Scientist: The target is a bacterial putative restriction endonuclease domain-containing protein, with this sequence: MKTTVAHKEWTEESLMSLPDNGNKYELVKGKLKMNPAGFEHESIGLRLGGALERFVRENKLGIVCGSSAGYWMKSGNFRSPDVSFVGKDRLKGFKRLPKGFLKGAPNLAVEILSPSDTVEELHEKVVEYFDNGSQLVWVVNPEEQIVLVYHSQQPEKLLRKGDNLDGENIVSGFSLPVSDLFTELAF

The starting minibinder is: MEEYLKRVKEAKTLAELWDVLEEIEKVDPETAKKIRENMYYSGSKEYVQKTLERILEEVIKEEQ

Co-folded model of the target and the binder:
Amino acid sequence: MKTTVAHKEWTEESLMSLPDNGNKYELVKGKLKMNPAGFEHESIGLRLGGALERFVRENKLGIVCGSSAGYWMKSGNFRSPDVSFVGKDRLKGFKRLPKGFLKGAPNLAVEILSPSDTVEELHEKVVEYFDNGSQLVWVVNPEEQIVLVYHSQQPEKLLRKGDNLDGENIVSGFSLPVSDLFTELAF
Amino acid sequence: MEEYLKRVKEAKTLAELWDVLEEIEKVDPETAKKIRENMYYSGSKEYVQKTLERILEEVIKEEQ
């Protein structure tokens, strides 16, 4: 929608100035998108991201980020996957973690579906991640409690609760039962 | 192929549709390849279901 200032172009500086209010921010075809977080969505993200981050850190494989990290696409889009992994080779030459955002997609991008996601938007994200350097994408469907595994714009396989997430040659050695993502209310 | 088409029409979940695709891959890899090449919105049960129906109907018709 229009702004009073008629902002013609989003920059890293202007994106970094947006409020930290629990929304993730994306820029798609020049429009800023705000995606409020749901309780189940955030719980799954923390479970997956936490397991991934611990493994990656212990094995010195790279950096894992949550949903507020952003990545610039060649198209000018700005994407924030729910969980992301950037391999250490991508970070060669840095002496510290960059304060801003990275150019190019993460090596592994994770999208956790929410009720507001459309199939068209999901497809566009997945295609764009692979066009910008992702090698692995996981799409988590909380409604069916499954995970779609992508190595290109079409998913290779569907994981069920009896299966494991596999980091393959992207996060070598990482494995996590799909069932670990989904909380049972058995307190 | 007709039994697969029945299962596709009756499927209530994306996992059930993928079960059929995975079974087809074992017995008719060329049909499975055709399905995969046409799975544009593969995260949607409705789109996957329609794709499987269309292609399986085509294959059955060609066998007549």

Colleague: All structures and outcomes here are computed predictions, plausible but untested by measurement.

Scientist: In the binder's second helix, Leu14 packs against target Ile146 and Leu158, and the backbones of Leu14 and Ala15 hydrogen-bond to target Glu144. Is the Leu14Glu/Ala15Glu variant predicted to hold on more tightly?

Colleague: Seemingly not; its predicted grip loosens sharply, and it has no reliable binding position. New acids beside target Glu144 and a hydrophobic patch may be unwelcome, though I can't separate their effects.

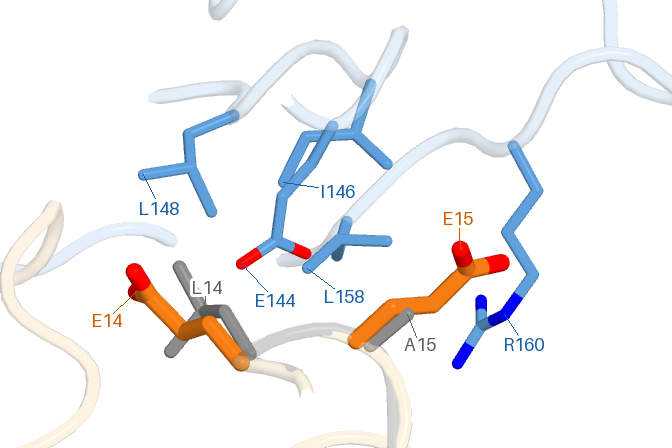
Leu14Glu/Ala15Glu overlaid on the parent's pose near target Glu144, Ile146 and Leu158, with old side chains gray, new ones orange and target residues blue. These views use one predicted model apiece and draw its polar contacts as dashes; the text goes by what most predictions agree on, which may be fewer bonds.

Scientist: Quick check on Leu14Gln/Glu37Asn, which alters that leucine and a third-helix residue grazing target Gln154: predicted gain, loss, or wash?

Colleague: A wash, so the parent sequence stays. Gln14 keeps the leucine's contacts and Asn37 still grazes Gln154, although binder Ala15 loses its hydrogen bond. Position 14 apparently tolerates a neutral polar side chain.

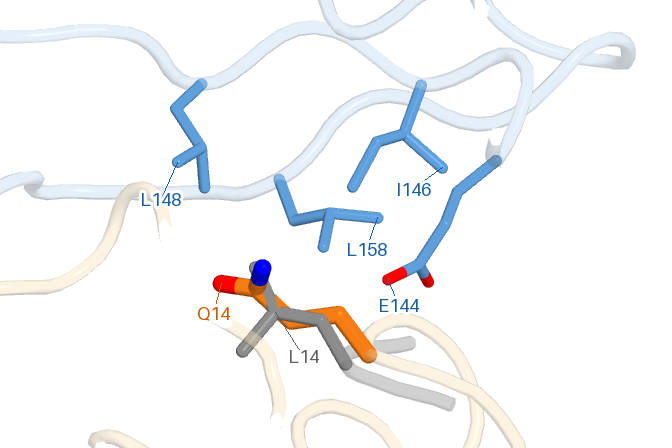
Leu14Gln beside target Glu144, Ile146, Leu148 and Leu158.

Scientist: Binder Asp19, in the second helix, forms a salt bridge with target Arg160. Does Asp19Ala make a better or a worse binder in the predictions?

Colleague: A much worse one, with no dependable pose. Alanine cannot pair with arginine, which suggests this salt bridge helps anchor the helix.

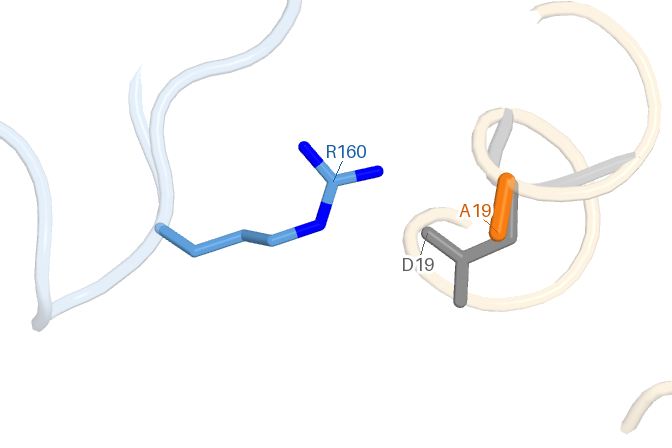
Asp19Ala overlaid on the parent's pose beside target Arg160.

Scientist: Binder Ala15 bonds to target Glu144, while loop residue Met39 just brushes target Gln154. Would ordering Ala15Glu/Met39Leu be expected to give me a better binder?

Colleague: No, a worse one is expected. Glu15 forms a salt bridge with target Arg160 and Leu39 packs against target Pro155, but position 15's backbone bond to Glu144 disappears. The new contacts may not repay that loss, though either substitution could be responsible.

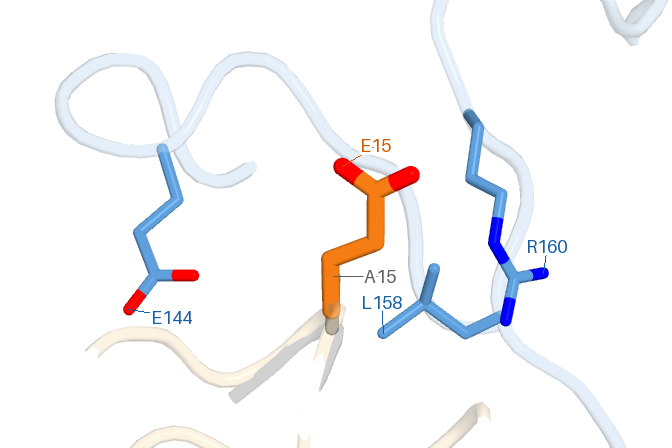
Ala15Glu among target Glu144, Leu158 and Arg160.

Scientist: Is Ala15Tyr, alone at that position next to target Glu144, predicted to be the better binder?

Colleague: No, it is predicted far worse, and no convincing pose emerges. The helix probably lies too close to the target here to accommodate a ring.

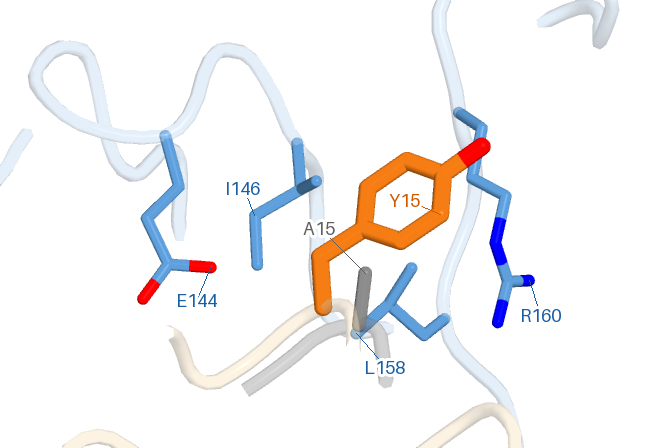
Ala15Tyr with target Glu144, Ile146, Leu158 and Arg160.

Scientist: Binder Glu22, further along that helix, also forms a salt bridge with target Arg160. Could Glu22Trp boost predicted affinity?

Colleague: No, it likely reduces binding greatly. Trp22 packs against target Lys157 and Leu158, but the salt bridge goes. Despite small gains elsewhere, binder Leu14 loses its hydrophobic packing and binder Trp18 leaves target Leu148. The bulky ring may displace the helix.

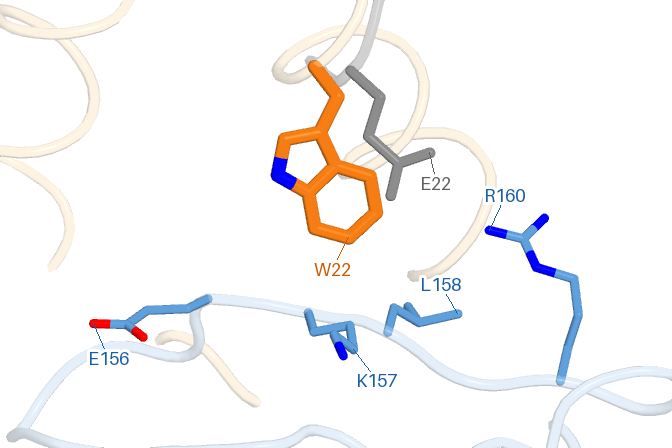
Glu22Trp beside target Glu156, Lys157, Leu158 and Arg160.

Scientist: In the loop after the binder's third helix, Tyr40 packs against target His123 and bonds to it through its backbone, while Ser42 rests on target Pro155. Does Tyr40His/Ser42Ala tighten the modelled hold?

Colleague: Seemingly yes, and it becomes the parent sequence. Both new residues make backbone hydrogen bonds to target Gln154, Ala42 stays on Pro155, and binder Leu14 gains target Leu148. Position 40 gives up His123 in this pose. Smaller side chains may let the loop settle differently, but neither substitution can take the credit alone.

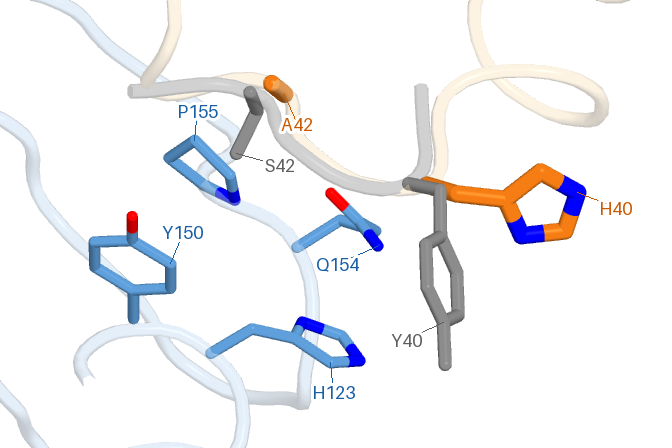
Tyr40His/Ser42Ala with target His123, Tyr150, Gln154 and Pro155.

Scientist: Back at the binder's Glu22, which pairs with target Arg160, is Glu22Lys a predicted gain, loss, or wash?

Colleague: A loss. Lys22 finds no stable partner, and binder Ala42 loses its bond to target Gln154. Reversing the charge presumably forfeits the attraction to Arg160.

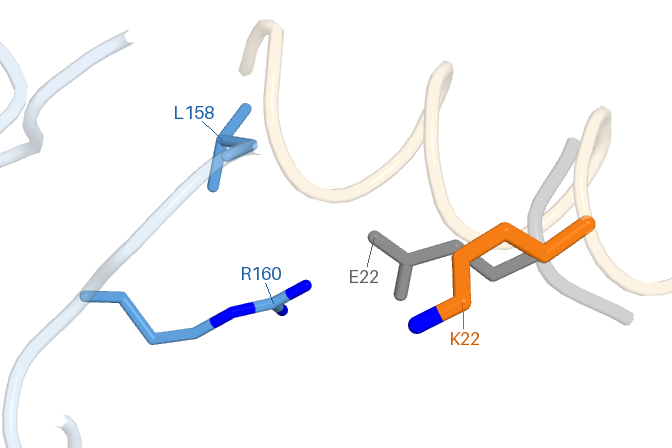
Glu22Lys near target Leu158 and Arg160.

Scientist: Could you assess the prediction for Thr13Tyr/Glu22Gln? It changes that same acid and a binder loop residue lying against target Glu144.

Colleague: It comes out a worse binder. Tyr13 still packs on Glu144, but Gln22 makes no lasting contact and binder Ala15 loses its bond to Glu144. Glutamine resembles glutamate without the charge, so the missing salt bridge is a likely cause, although Tyr13 may contribute.

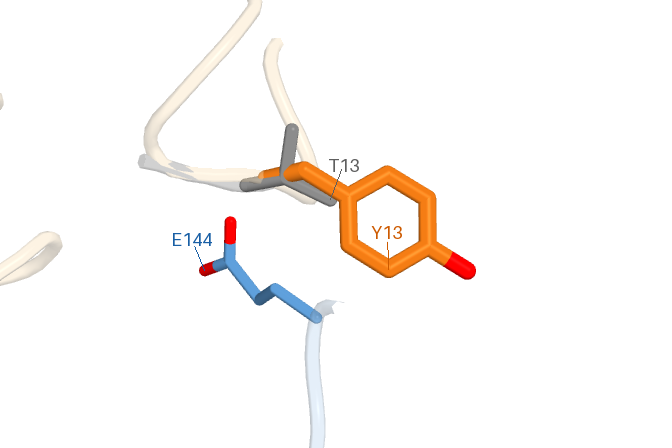
Thr13Tyr beside target Glu144.

Scientist: Binder loop residue Tyr41 packs against Val119, Glu120 and His123 on a target helix. Should I expect a better binder from ordering Tyr41Ile?

Colleague: No, an equivalent one is predicted, so Tyr41 stays. Isoleucine reaches the same residues, suggesting that hydrophobic coverage matters more here than the ring or hydroxyl.

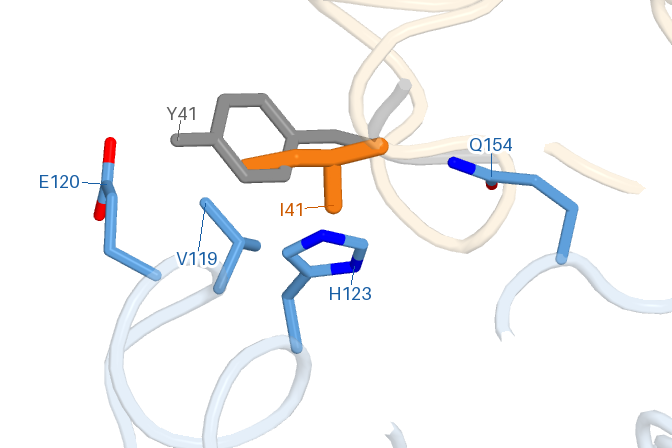
Tyr41Ile with target Val119, Glu120, His123 and Gln154.

Scientist: Is Asp19His, replacing the binder's other acid paired with target Arg160, predicted to be better?

Colleague: No, far worse. His19 hardly reaches Arg160, binder Leu14 leaves target Ile146, and binder Ala42 loses its hydrogen bond. Histidine, like alanine, lacks the negative charge this position seems to need.

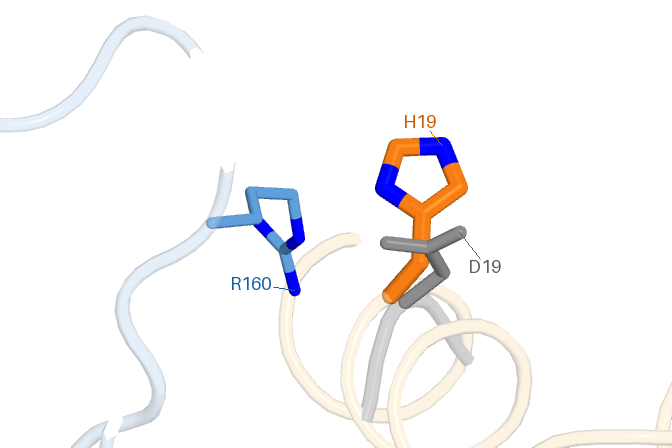
Asp19His beside target Arg160.

Scientist: Binder Ala42 rests on target Pro155, with a backbone bond to target Gln154. Could Ala42Asn raise the computed affinity?

Colleague: No, it likely reduces binding. Asn42 keeps those contacts and adds packing against Gln154, so the contacts don't explain the decline. A larger polar group may be awkward to bury here.

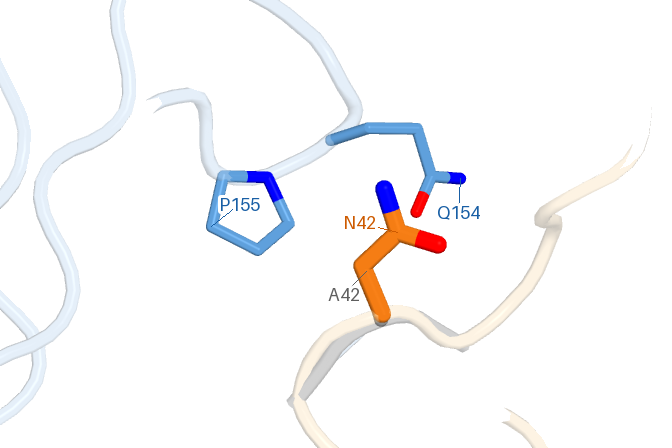
Ala42Asn beside target Gln154 and Pro155.

Scientist: Next in the binder's loop, Gly43 only skims target Leu148, Tyr150 and Pro155. Is Gly43Thr predicted to hold on more tightly?

Colleague: Seemingly yes, and this is the new parent sequence. Thr43 packs against target Leu113 and Leu122, probably filling hydrophobic space that glycine leaves empty. Elsewhere, binder Ala15 gains a backbone bond to target Arg160, and His40 a side-chain bond to target Gln154. Binder Ala42 loses its bond, while Leu14 shifts from target Leu148 and Leu158 toward Glu144.

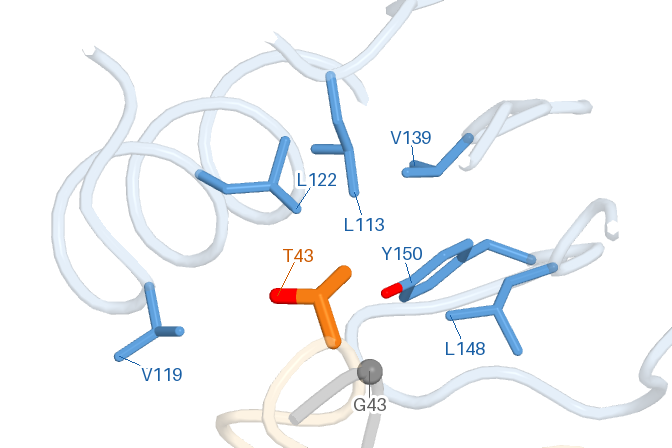
Gly43Thr among target Leu113, Val119, Leu122, Val139, Leu148 and Tyr150.

Scientist: Glu22Tyr/Tyr41Val changes the binder's acid facing target Arg160 and its ring covering target Val119, Glu120 and His123. Predicted gain, loss, or wash?

Colleague: A large loss. Tyr22 trades the salt bridge for a hydrogen bond to the backbone of target Leu158, and Val41 touches only Val119. The newly acquired bonds from binder Ala15 and His40 also go. Both ends of the interface appear weakened, so I can't apportion the damage.

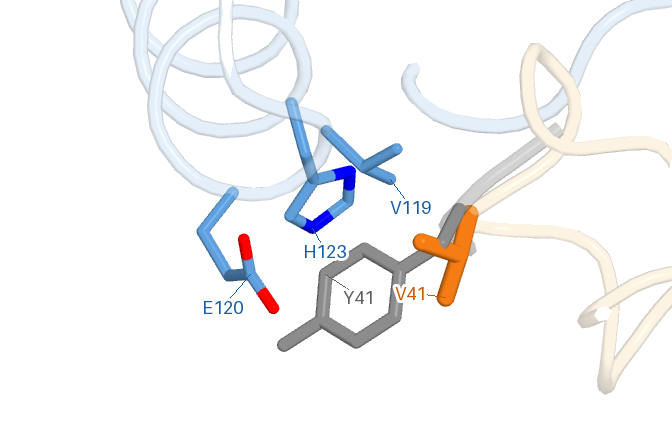
Tyr41Val beside target Val119, Glu120 and His123.

Scientist: Arg36, in the binder's third helix, starts out hydrogen-bonded to target Gln154, Pro155 and Glu156, but in this parent only brushes them. Does Arg36Leu make a better or a worse binder, as modelled?

Colleague: Neither; it stays comparable, and Arg36 is kept. Leu36 also just grazes Gln154 and Pro155, so this position probably contributes little now.

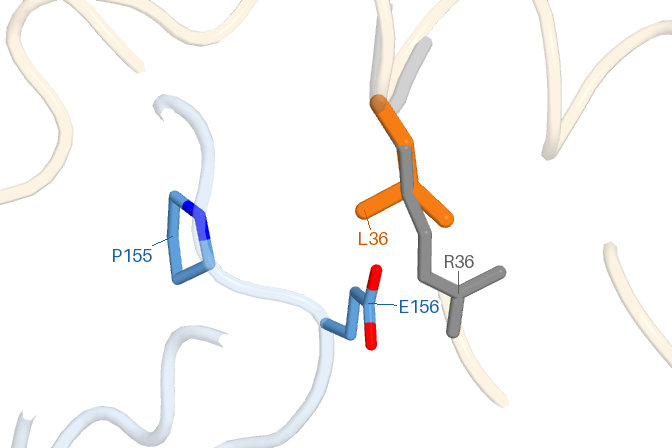
Arg36Leu near target Pro155 and Glu156.

Scientist: Binder Trp18, in the second helix, spans target Leu148 and the stretch from Pro155 to Leu158, while Thr43 meets target Leu113 and Leu122. Would Trp18Tyr/Thr43Tyr be expected to give me a better binder?

Colleague: No, a much worse one is predicted. Tyr18 retains only Leu148 and Leu158. Tyr43 keeps its leucine contacts and adds hydrogen bonds to the backbone of target Thr118 and Val119, while binder His40 loses its side-chain bond to target Gln154. Reduced coverage at 18 may outweigh the additions, or Tyr43 may crowd the loop.

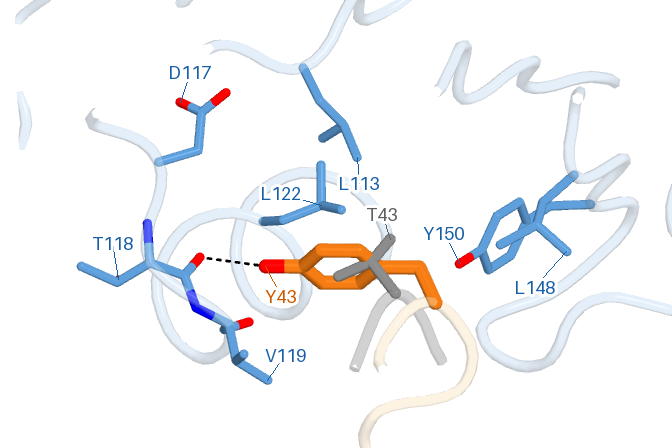
Thr43Tyr with target Leu113, Thr118, Val119, Leu122 and Leu148.

Scientist: Ala15Asp/Trp18Lys replaces that tryptophan and the binder alanine whose backbone bonds to target Glu144 and Arg160. Is it predicted to be the better binder?

Colleague: No, it is predicted far worse, without a credible docked arrangement. Lysine is probably a poor substitute for a broad ring against the target's leucines, and Asp15 brings an acid near Glu144. Either could be the cause.

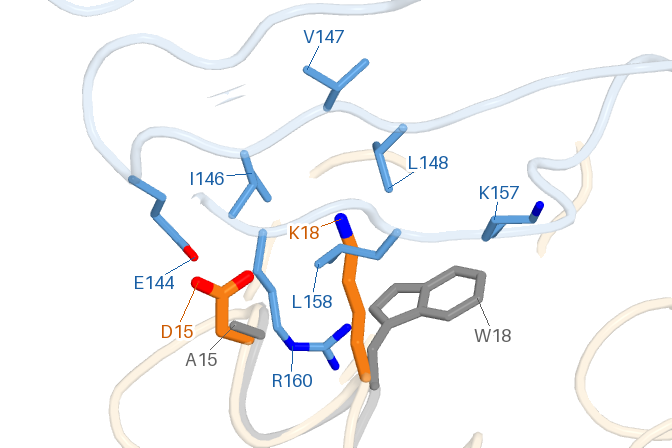
Ala15Asp/Trp18Lys overlaid on the parent's pose near target Glu144, Leu148, Lys157, Leu158 and Arg160.

Scientist: Could Glu22Arg, at the binder's salt bridge to target Arg160, boost predicted affinity?

Colleague: No, it likely reduces binding. Arg22 places a positive charge close to Arg160, and binder Ala15 loses its bond to that residue. Attraction presumably turns into repulsion.

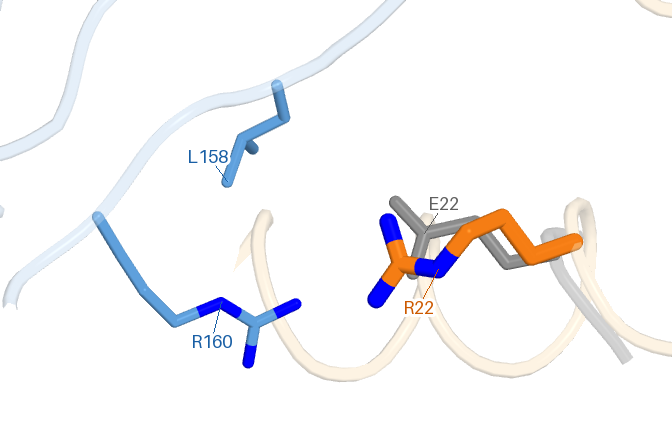
Glu22Arg near target Leu158 and Arg160.

Scientist: Which design comes out best overall?

Colleague: The one carrying Tyr40His/Ser42Ala/Gly43Thr, predicted to be far better than the start, with a confidently modelled interface: MEEYLKRVKEAKTLAELWDVLEEIEKVDPETAKKIRENMHYATSKEYVQKTLERILEEVIKEEQ

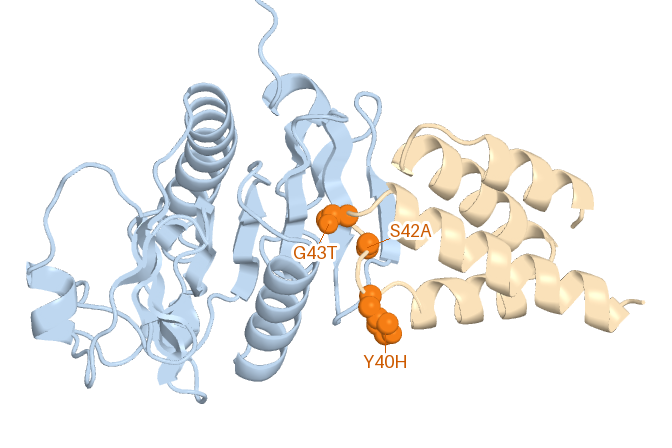
The final complex, with the target pale blue, the binder pale orange and side chains that differ from the start as orange spheres.

Scientist: So what does this target want from a binder?

Colleague: The predictions favor a helix and a loop working together. On the binder's helix, keep the acids Asp19 and Glu22 facing target Arg160, and Trp18 spread over target Leu148 and Pro155 through Leu158. Keep position 15 small, with its backbone and that of position 14 able to bond to target Glu144. Leucine at 14 packs on target Ile146, though glutamine seems tolerated.

In the binder's loop, they favor His40 together with Ala42. In the final model, His40 contacts both target His123 and Gln154, while Ala42 and Met39 rest on target Pro155. Position 41 suits tyrosine or isoleucine, covering target Val119, Glu120 and His123. Position 43 suits a compact threonine against target Leu113 and Leu122.

They argue against removing or reversing the negative charges facing target Arg160, putting bulk or acids at binder position 15, replacing Trp18, or enlarging Ala42 to asparagine. Extra contacts alone are no guarantee of better predicted binding, especially when they cost a salt bridge or existing packing.